Design review of a minibinder for a Rieske domain-containing protein

The starting design was a 70-residue, three-helix minibinder that found no well-defined position on its target, a Rieske domain-containing protein from unclassified Chitinophagaceae. The target sequence may be just one domain of that protein.

Target: MNRRKFITTGCIACTGLGFLSTVIQSCAAVKYSTGVLNENGILIDVKDFETKNGVRNYVIVRHDDLQFPICVYKIDEINYSALLMRCTHQGAELQVAGDQLTCPAHGSEFDKWGKVTQSPAAENLRSFPVSIAGNQLFIDLRKKV

Starting design: SMRREVERLFREHERTIRELTRTHGGDPAYQRAARHGNRTVRRLKRSGLSLEKIARETRKPIIVLKAEFQ

The two are predicted to dock like this:
């Protein structure tokens, strides 16, 4: 059997409807938080990280005034990483892939602290300080981390 | 004229925002709209407009423009 035919058949089987169905359900499980924008930043509800069966590792913050969403990773009980989902290479929107952000345009990758880990991007993501006040997280758009 | 070009860029930006709101990050259309939006805001900045004037004309909060483009 020639390699081209075998590889193509194997790839289809590995990435068949089962994988696509799993990816679709994972995307449907993504939590979008609609933040409250004020003059200093965005407030979101800490409970947006809660699920029936546990705690989300991240949420995606959206607002009509944001051109790019903000991915907020929960690092631990008191530490969050808020990252503008704009690739530093040419400004494409990033996608979440587990604890990484990936750029579909040219393959740049960033870790959950926004550090560039794969070229062609050469600069870290814009990140924002996060503070906790009661049941809310405040994403400070005035400041850089 | 410079005024007509700026007005055209603002209308394109509004269309870009609607497309970004309608689509999602895995959609190629979203990625195209995001790149276009970045180019549009950069063009408005290069035309000599302050982020404050861009904010007024696009009705975007200045804090957002500073966060995204400064």

All structures and effects on binding were computed, and none was tested by experiment. Each candidate was made from the running best and compared with it, and mutations always refer to the binder.

1. When leucine 20 to methionine, arginine 42 to valine and proline 61 to asparagine were modeled together, the complex was stabilized. The binder now had a definite pose. Met20 in helix 1 grazed target Asp64, Val42 in helix 2 packed against target Gln67 and Phe68, and Asn61 in helix 3 rested on target Leu37. Removing a proline may have steadied helix 3, and valine suits an aromatic neighbor, but no mutation was tried separately. All three were carried forward.

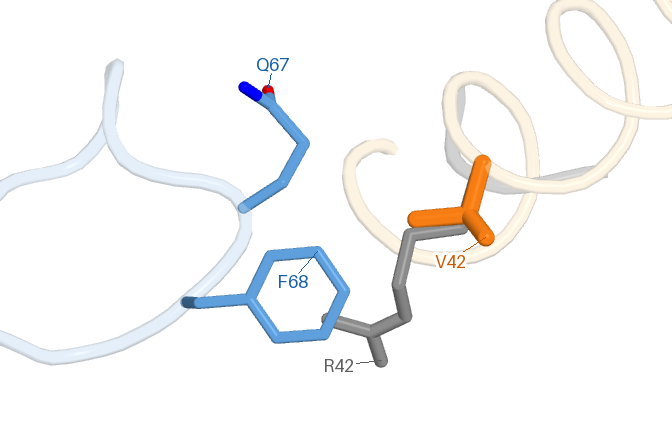
Arginine 42 to valine near target Gln67 and Phe68, with the old binder overlaid on the new pose, the old side chain gray, the new one orange and target residues blue. Here and below, any dashes link polar atoms that lie close in one sampled model; the text goes by what most predictions agree on, which may be fewer bonds.

2. With leucine 65 to phenylalanine, alanine 67 to glutamate and glutamate 68 to arginine in helix 3, the binder was predicted to fall far short of the running best. No reliable pose remained. Leu65 had only brushed target Gln67, but Ala67 had packed against target Phe128 and Leu141, its backbone hydrogen-bonded to target Arg126. Glu68 had lain against target Leu66, Gln67 and Leu84, with hydrogen bonds to target Gln67, Phe68 and Arg86. Larger charged residues may have fitted poorly at both positions.

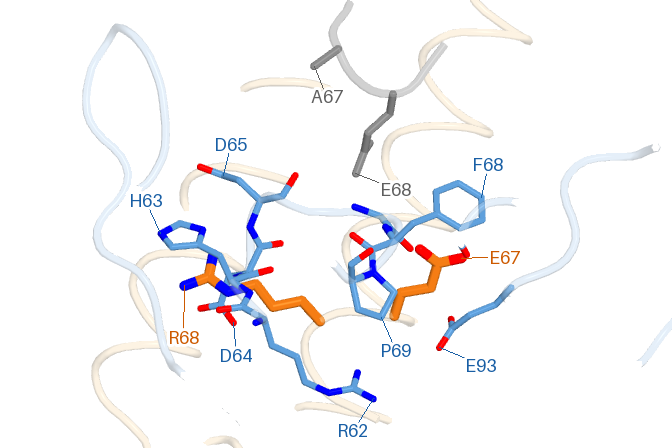
Glutamate 68 to arginine and alanine 67 to glutamate, overlaid on the earlier pose, with target residues including Asp65, Gln67 and Phe68.

3. For phenylalanine 69 to glutamate, the direction of predicted binding was sharply downward. Phe69 in helix 3 had packed against target Phe68 and Arg86, and without it the binder's placement became uncertain. Glutamate could in principle pair with arginine, but a broad aromatic face seemed to serve this surface better.

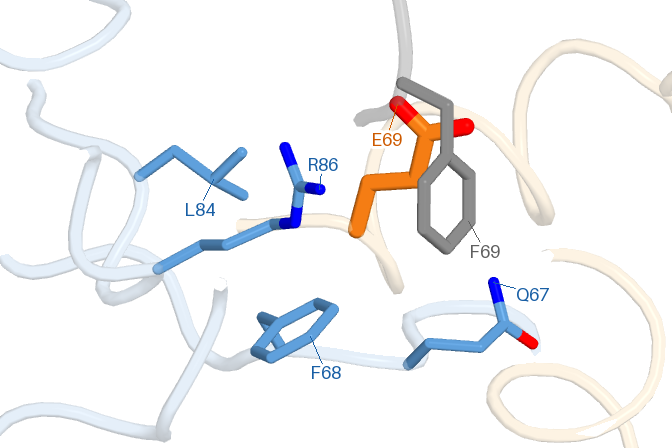
Phenylalanine 69 to glutamate, overlaid on the earlier pose, with target Gln67, Phe68, Leu84 and Arg86.

4. Our calculations indicated that glutamine 70 to tryptophan strongly disfavored complex formation. This last residue, just beyond helix 3, had made only glancing contact with target Arg126 and Lys144. Such light contacts did not explain why the candidate lacked a dependable pose.

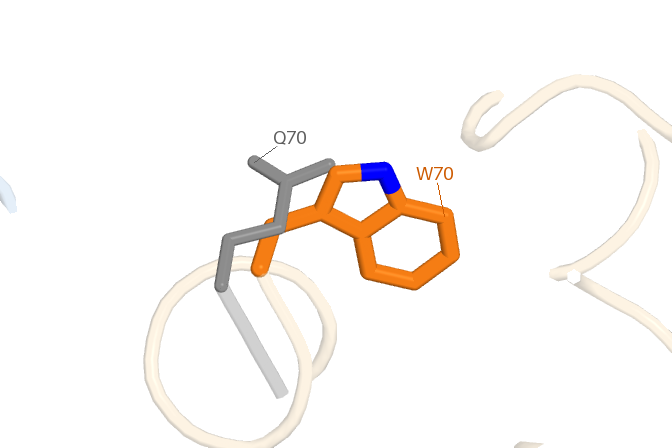
Glutamine 70 to tryptophan, with no target residue close enough to be drawn.

5. When alanine 67 to methionine was modeled, the complex was greatly destabilized. The packing against target Phe128 and Leu141 gave way to an unresolved arrangement. Methionine is hydrophobic like those neighbors, so size was the likelier problem: the helix may have needed to sit close for its backbone to reach target Arg126.

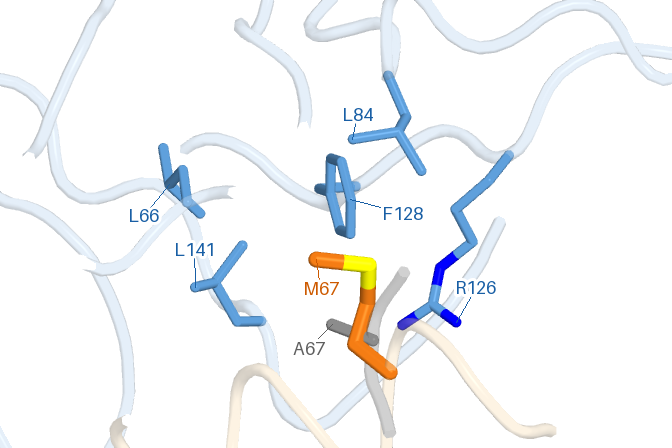
Alanine 67 to methionine, with target Leu66, Leu84, Arg126, Phe128 and Leu141.

6. With alanine 34 to tyrosine, lysine 60 to glutamate and leucine 65 to isoleucine, the binder was expected to underperform the running best by a wide margin. Ala34 in helix 2 had skimmed target Asp64, and Lys60 in helix 3 had hydrogen-bonded to that residue's backbone. Leu65 had been marginal. The candidate had no settled position, perhaps because tyrosine crowded the acidic loop or glutamate was repelled by it.

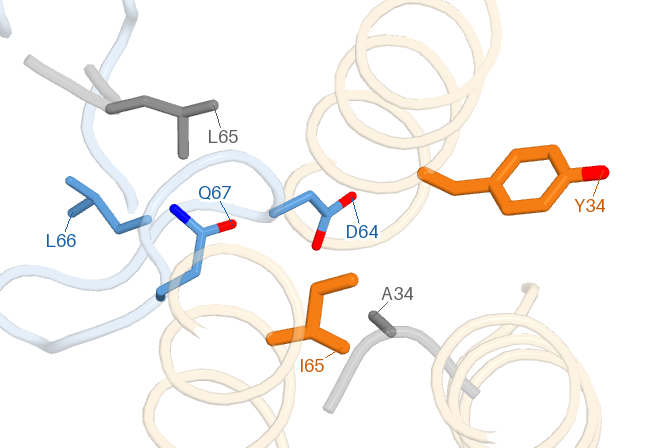
Alanine 34 to tyrosine and leucine 65 to isoleucine, overlaid on the earlier pose, with target Asp64, Leu66 and Gln67.

7. Glutamate 68 to aspartate sent predicted binding steeply downward, and the pose became unreliable. Aspartate kept the charge but was one methylene shorter. It probably could not both cover target Leu66 and Leu84 and reach the backbone of target Gln67 and Phe68, as glutamate had.

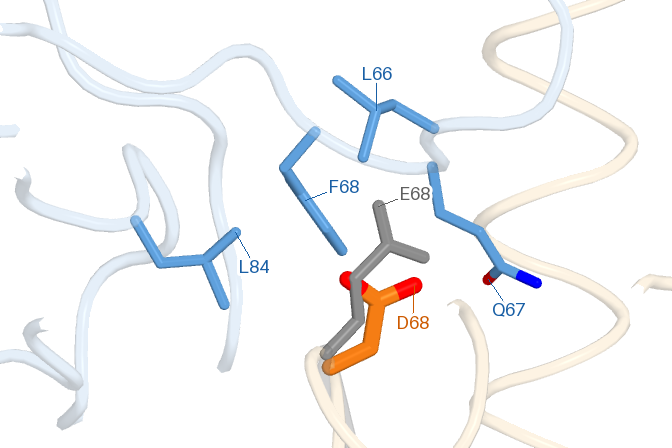
Glutamate 68 to aspartate, with target Leu66, Gln67, Phe68 and Leu84.

8. By our calculations, glutamate 68 to alanine with phenylalanine 69 to leucine heavily disfavored the complex. Alanine removed the side chain that had bonded to the target backbone, while leucine removed the ring that had lain on target Phe68 and Arg86. No convincing pose was found, and either loss could have contributed.

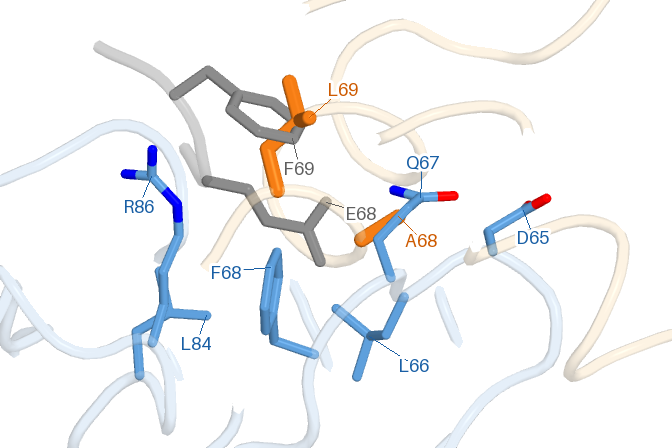
Glutamate 68 to alanine and phenylalanine 69 to leucine, overlaid on the earlier pose, with target residues including Gln67, Phe68 and Arg86.

9. When glutamate 68 to alanine was modeled alone, the complex was destabilized. The pose was again uncertain, but the drop was smaller than in candidate 8, suggesting that leucine at 69 had carried its own cost. Alanine also cost less than aspartate, possibly because it left no poorly paired charge at the interface.

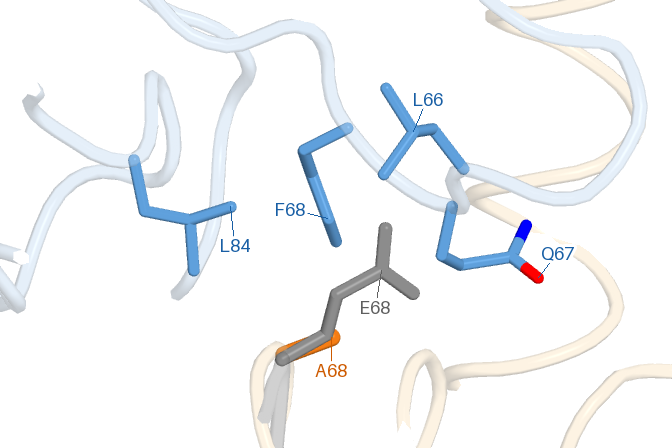
Glutamate 68 to alanine, with target Leu66, Gln67, Phe68 and Leu84.

10. With leucine 65 to histidine, the binder was predicted to outbind the running best by a wide margin. Leu65 had grazed target Gln67, and His65 made no lasting target contact, but the pose shifted. Binder Asp27, in the loop before helix 2, gained a salt bridge to target Arg86, while binder Ala29 and Ala33 packed against target Phe68 and Gln67, respectively. Binder Tyr30 lost its hydrogen bond to target Asp64, and binder Asn38 lost its contacts with target Leu66 and Gln67. The benefit therefore seemed indirect, and the contacts did not reveal why histidine prompted the shift. It was carried forward.

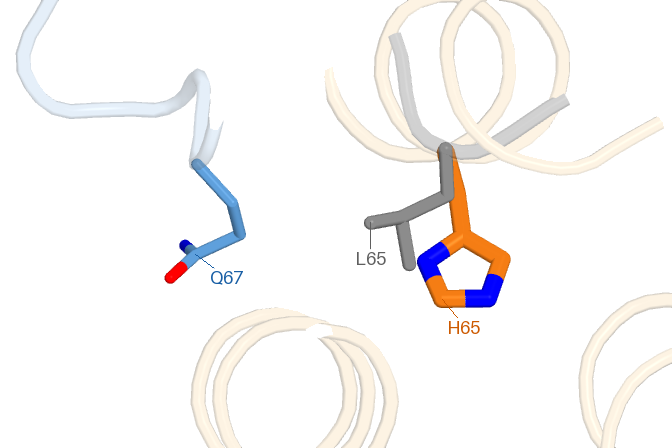
Leucine 65 to histidine, with target Gln67.

11. For lysine 60 to tyrosine with alanine 67 to leucine, predicted binding moved far downward. In the shifted pose, Lys60 had lain along target Leu37, Asn38 and Glu39, while Ala67 still met target Phe128 and Leu141. The candidate could not be placed reliably. Leucine may have been too bulky, like methionine before it, though losing a positive charge beside target Glu39 could also have mattered.

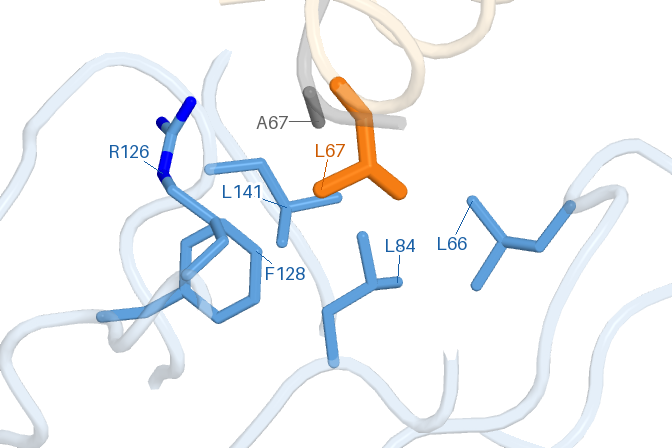
Alanine 67 to leucine, with target Leu66, Leu84, Arg126, Phe128 and Leu141.

12. Our calculations indicated that alanine 29 to glycine with isoleucine 63 to valine strongly disfavored binding. Ala29 in helix 2 had packed against target Phe68, and Ile63 in helix 3 against target Leu141 and Arg142. Each mutation removed one carbon, and the pose lost definition. Thinner packing was a plausible cause, as was glycine loosening its helix.

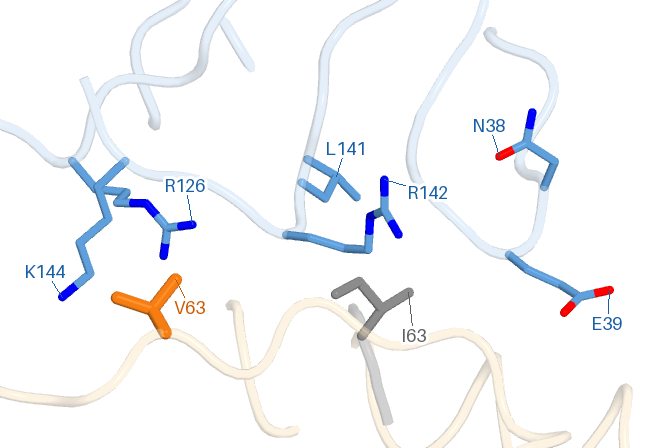
Isoleucine 63 to valine, overlaid on the earlier pose, with target residues including Glu39, Leu141 and Arg142.

13. When histidine 24 to glutamine, lysine 66 to alanine and phenylalanine 69 to glutamine were modeled, the complex was severely destabilized. His24 in helix 1 had hydrogen-bonded to target Arg86, Lys66 in helix 3 had brushed target Arg126, and Phe69 had covered target Phe68 and Arg86. Changing two partners of that arginine at once may explain why no clear pose survived.

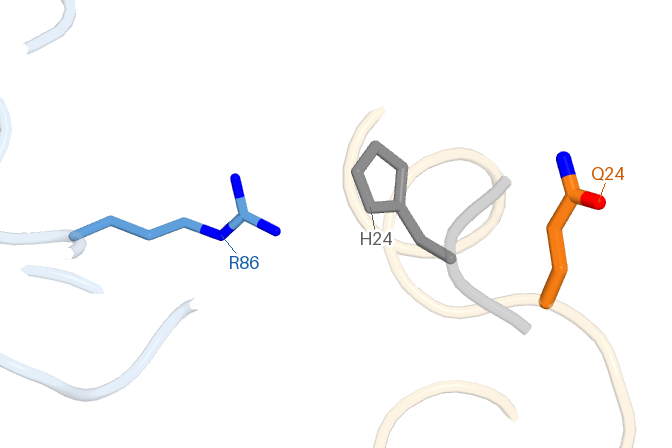
Histidine 24 to glutamine, overlaid on the earlier pose, with target Arg86.

14. With arginine 59 to glycine and glutamate 68 to phenylalanine, the binder was expected to trail the running best considerably. Its position became indeterminate. Glycine removed a salt bridge from helix 3 to target Glu39, and the phenylalanine ring could not reproduce glutamate's hydrogen bonds to the backbone of target Gln67 and Phe68. The two effects could not be separated.

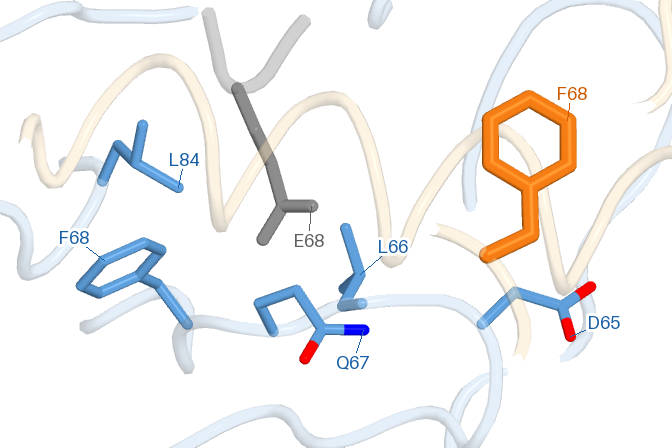
Glutamate 68 to phenylalanine, overlaid on the earlier pose, with target residues including Leu66, Gln67 and Leu84.

15. Histidine 36 to lysine, glutamate 68 to tryptophan and phenylalanine 69 to glutamine together turned predicted binding sharply downward. His36 in helix 2 had packed against and hydrogen-bonded to target Asp65. Lysine might have suited that acid, but tryptophan was probably too large for the site at 68, and position 69 lost its ring. No trustworthy pose emerged.

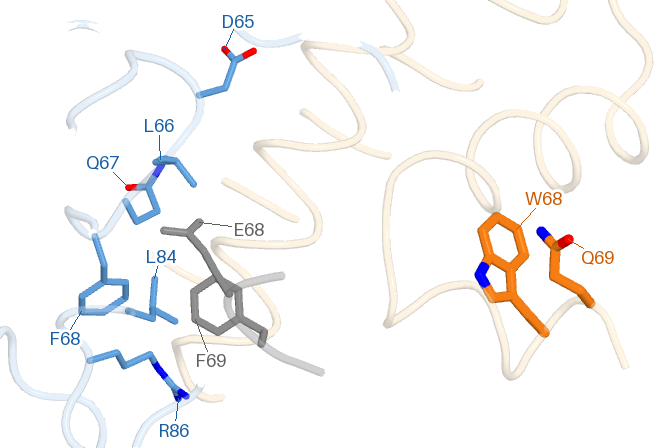
Glutamate 68 to tryptophan and phenylalanine 69 to glutamine, overlaid on the earlier pose, with target residues including Gln67, Phe68 and Arg86.

16. Our calculations indicated that histidine 24 to glutamine with alanine 33 to glutamate greatly disfavored the complex. Here the binder kept a pose. Gln24 did not maintain the hydrogen bond to target Arg86, and Glu33 only skimmed target Gln67, where alanine had packed. Binder Phe69 gained contact with that glutamine, which apparently did not compensate.

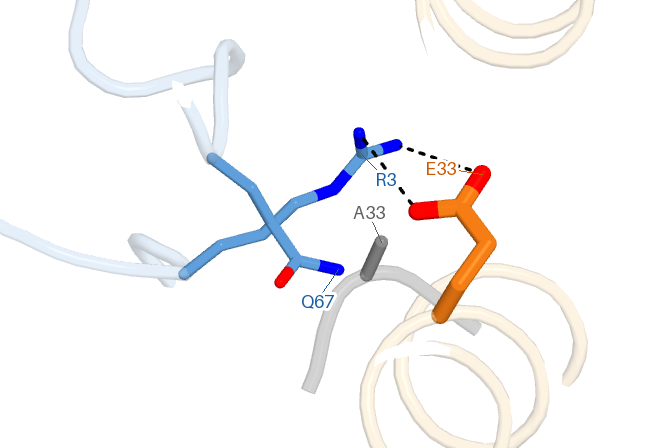
Alanine 33 to glutamate, with target Arg3 and Gln67.

17. When alanine 33 to isoleucine, glutamate 68 to lysine and phenylalanine 69 to asparagine were modeled, the complex was strongly destabilized, leaving no well-supported pose. Isoleucine added bulk where alanine had met target Gln67, lysine could not accept hydrogen bonds from the target backbone, and asparagine offered little surface to target Phe68 and Arg86. Any of these could have been responsible.

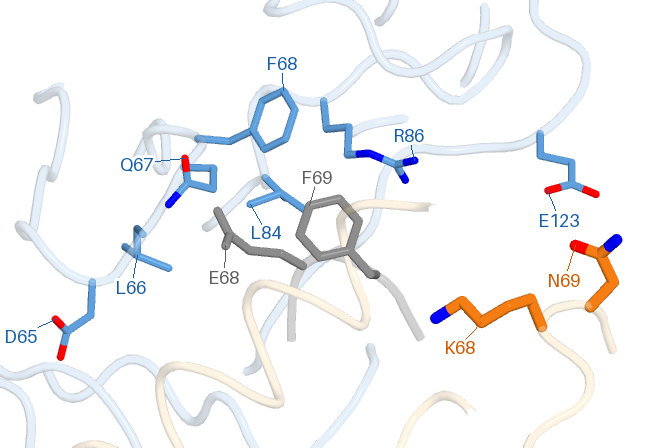
Glutamate 68 to lysine and phenylalanine 69 to asparagine, overlaid on the earlier pose, with target residues including Gln67, Phe68 and Arg86.

18. With isoleucine 63 to leucine and glutamate 68 to glutamine, the binder was predicted to outbind the running best. Leu63 kept the packing against target Leu141 and Arg142 and also reached target Asn40. Gln68 preserved glutamate's packing and its hydrogen bonds to the target backbone, suggesting that length and a polar tip mattered more than charge. Binder Arg59 stopped packing against target Glu39 but kept its salt bridge. Neither mutation could be credited alone, and both were kept.

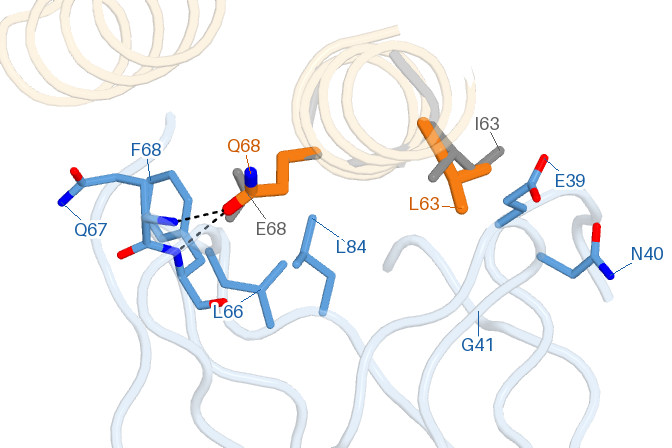
Glutamate 68 to glutamine and isoleucine 63 to leucine, with target residues including Asn40, Leu66, Gln67 and Leu84.

Candidate 18 was the overall best, with a well-defined modeled interface and far better predicted binding than the start. It carried Met20, Val42, Asn61, Leu63, His65 and Gln68.

Final design: SMRREVERLFREHERTIREMTRTHGGDPAYQRAARHGNRTVVRLKRSGLSLEKIARETRKNILVHKAQFQ

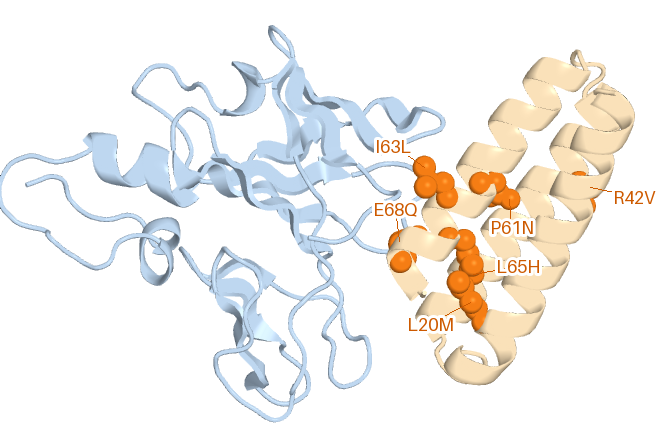
The whole final complex, with the target pale blue, the binder pale orange and side chains that differ from the start as orange spheres.

The predictions favored an interface carried by the end of helix 3. Position 67 did best as alanine, close against target Phe128 and Leu141. Position 68 suited glutamine or glutamate, long enough to pack on target Leu66 and Leu84 while bonding to the backbone of target Gln67 and Phe68. Position 69 favored phenylalanine against target Phe68 and Arg86. Histidine was favored at 65, despite making no steady contact.

Other preferences were less certain, because those positions were changed only in combination or not at all. Leu63 and Val64 supplied hydrophobic packing, while Arg56, Arg59 and Lys60 lined target Glu39. His24 and Asp27 engaged target Arg86, His36 engaged target Asp65, and the small Ala29 and Ala33 lay against target Phe68 and Gln67. The predictions argued against enlarging position 67, against short, aromatic or positively charged residues at 68, against removing the ring at 69, and against tryptophan at 70.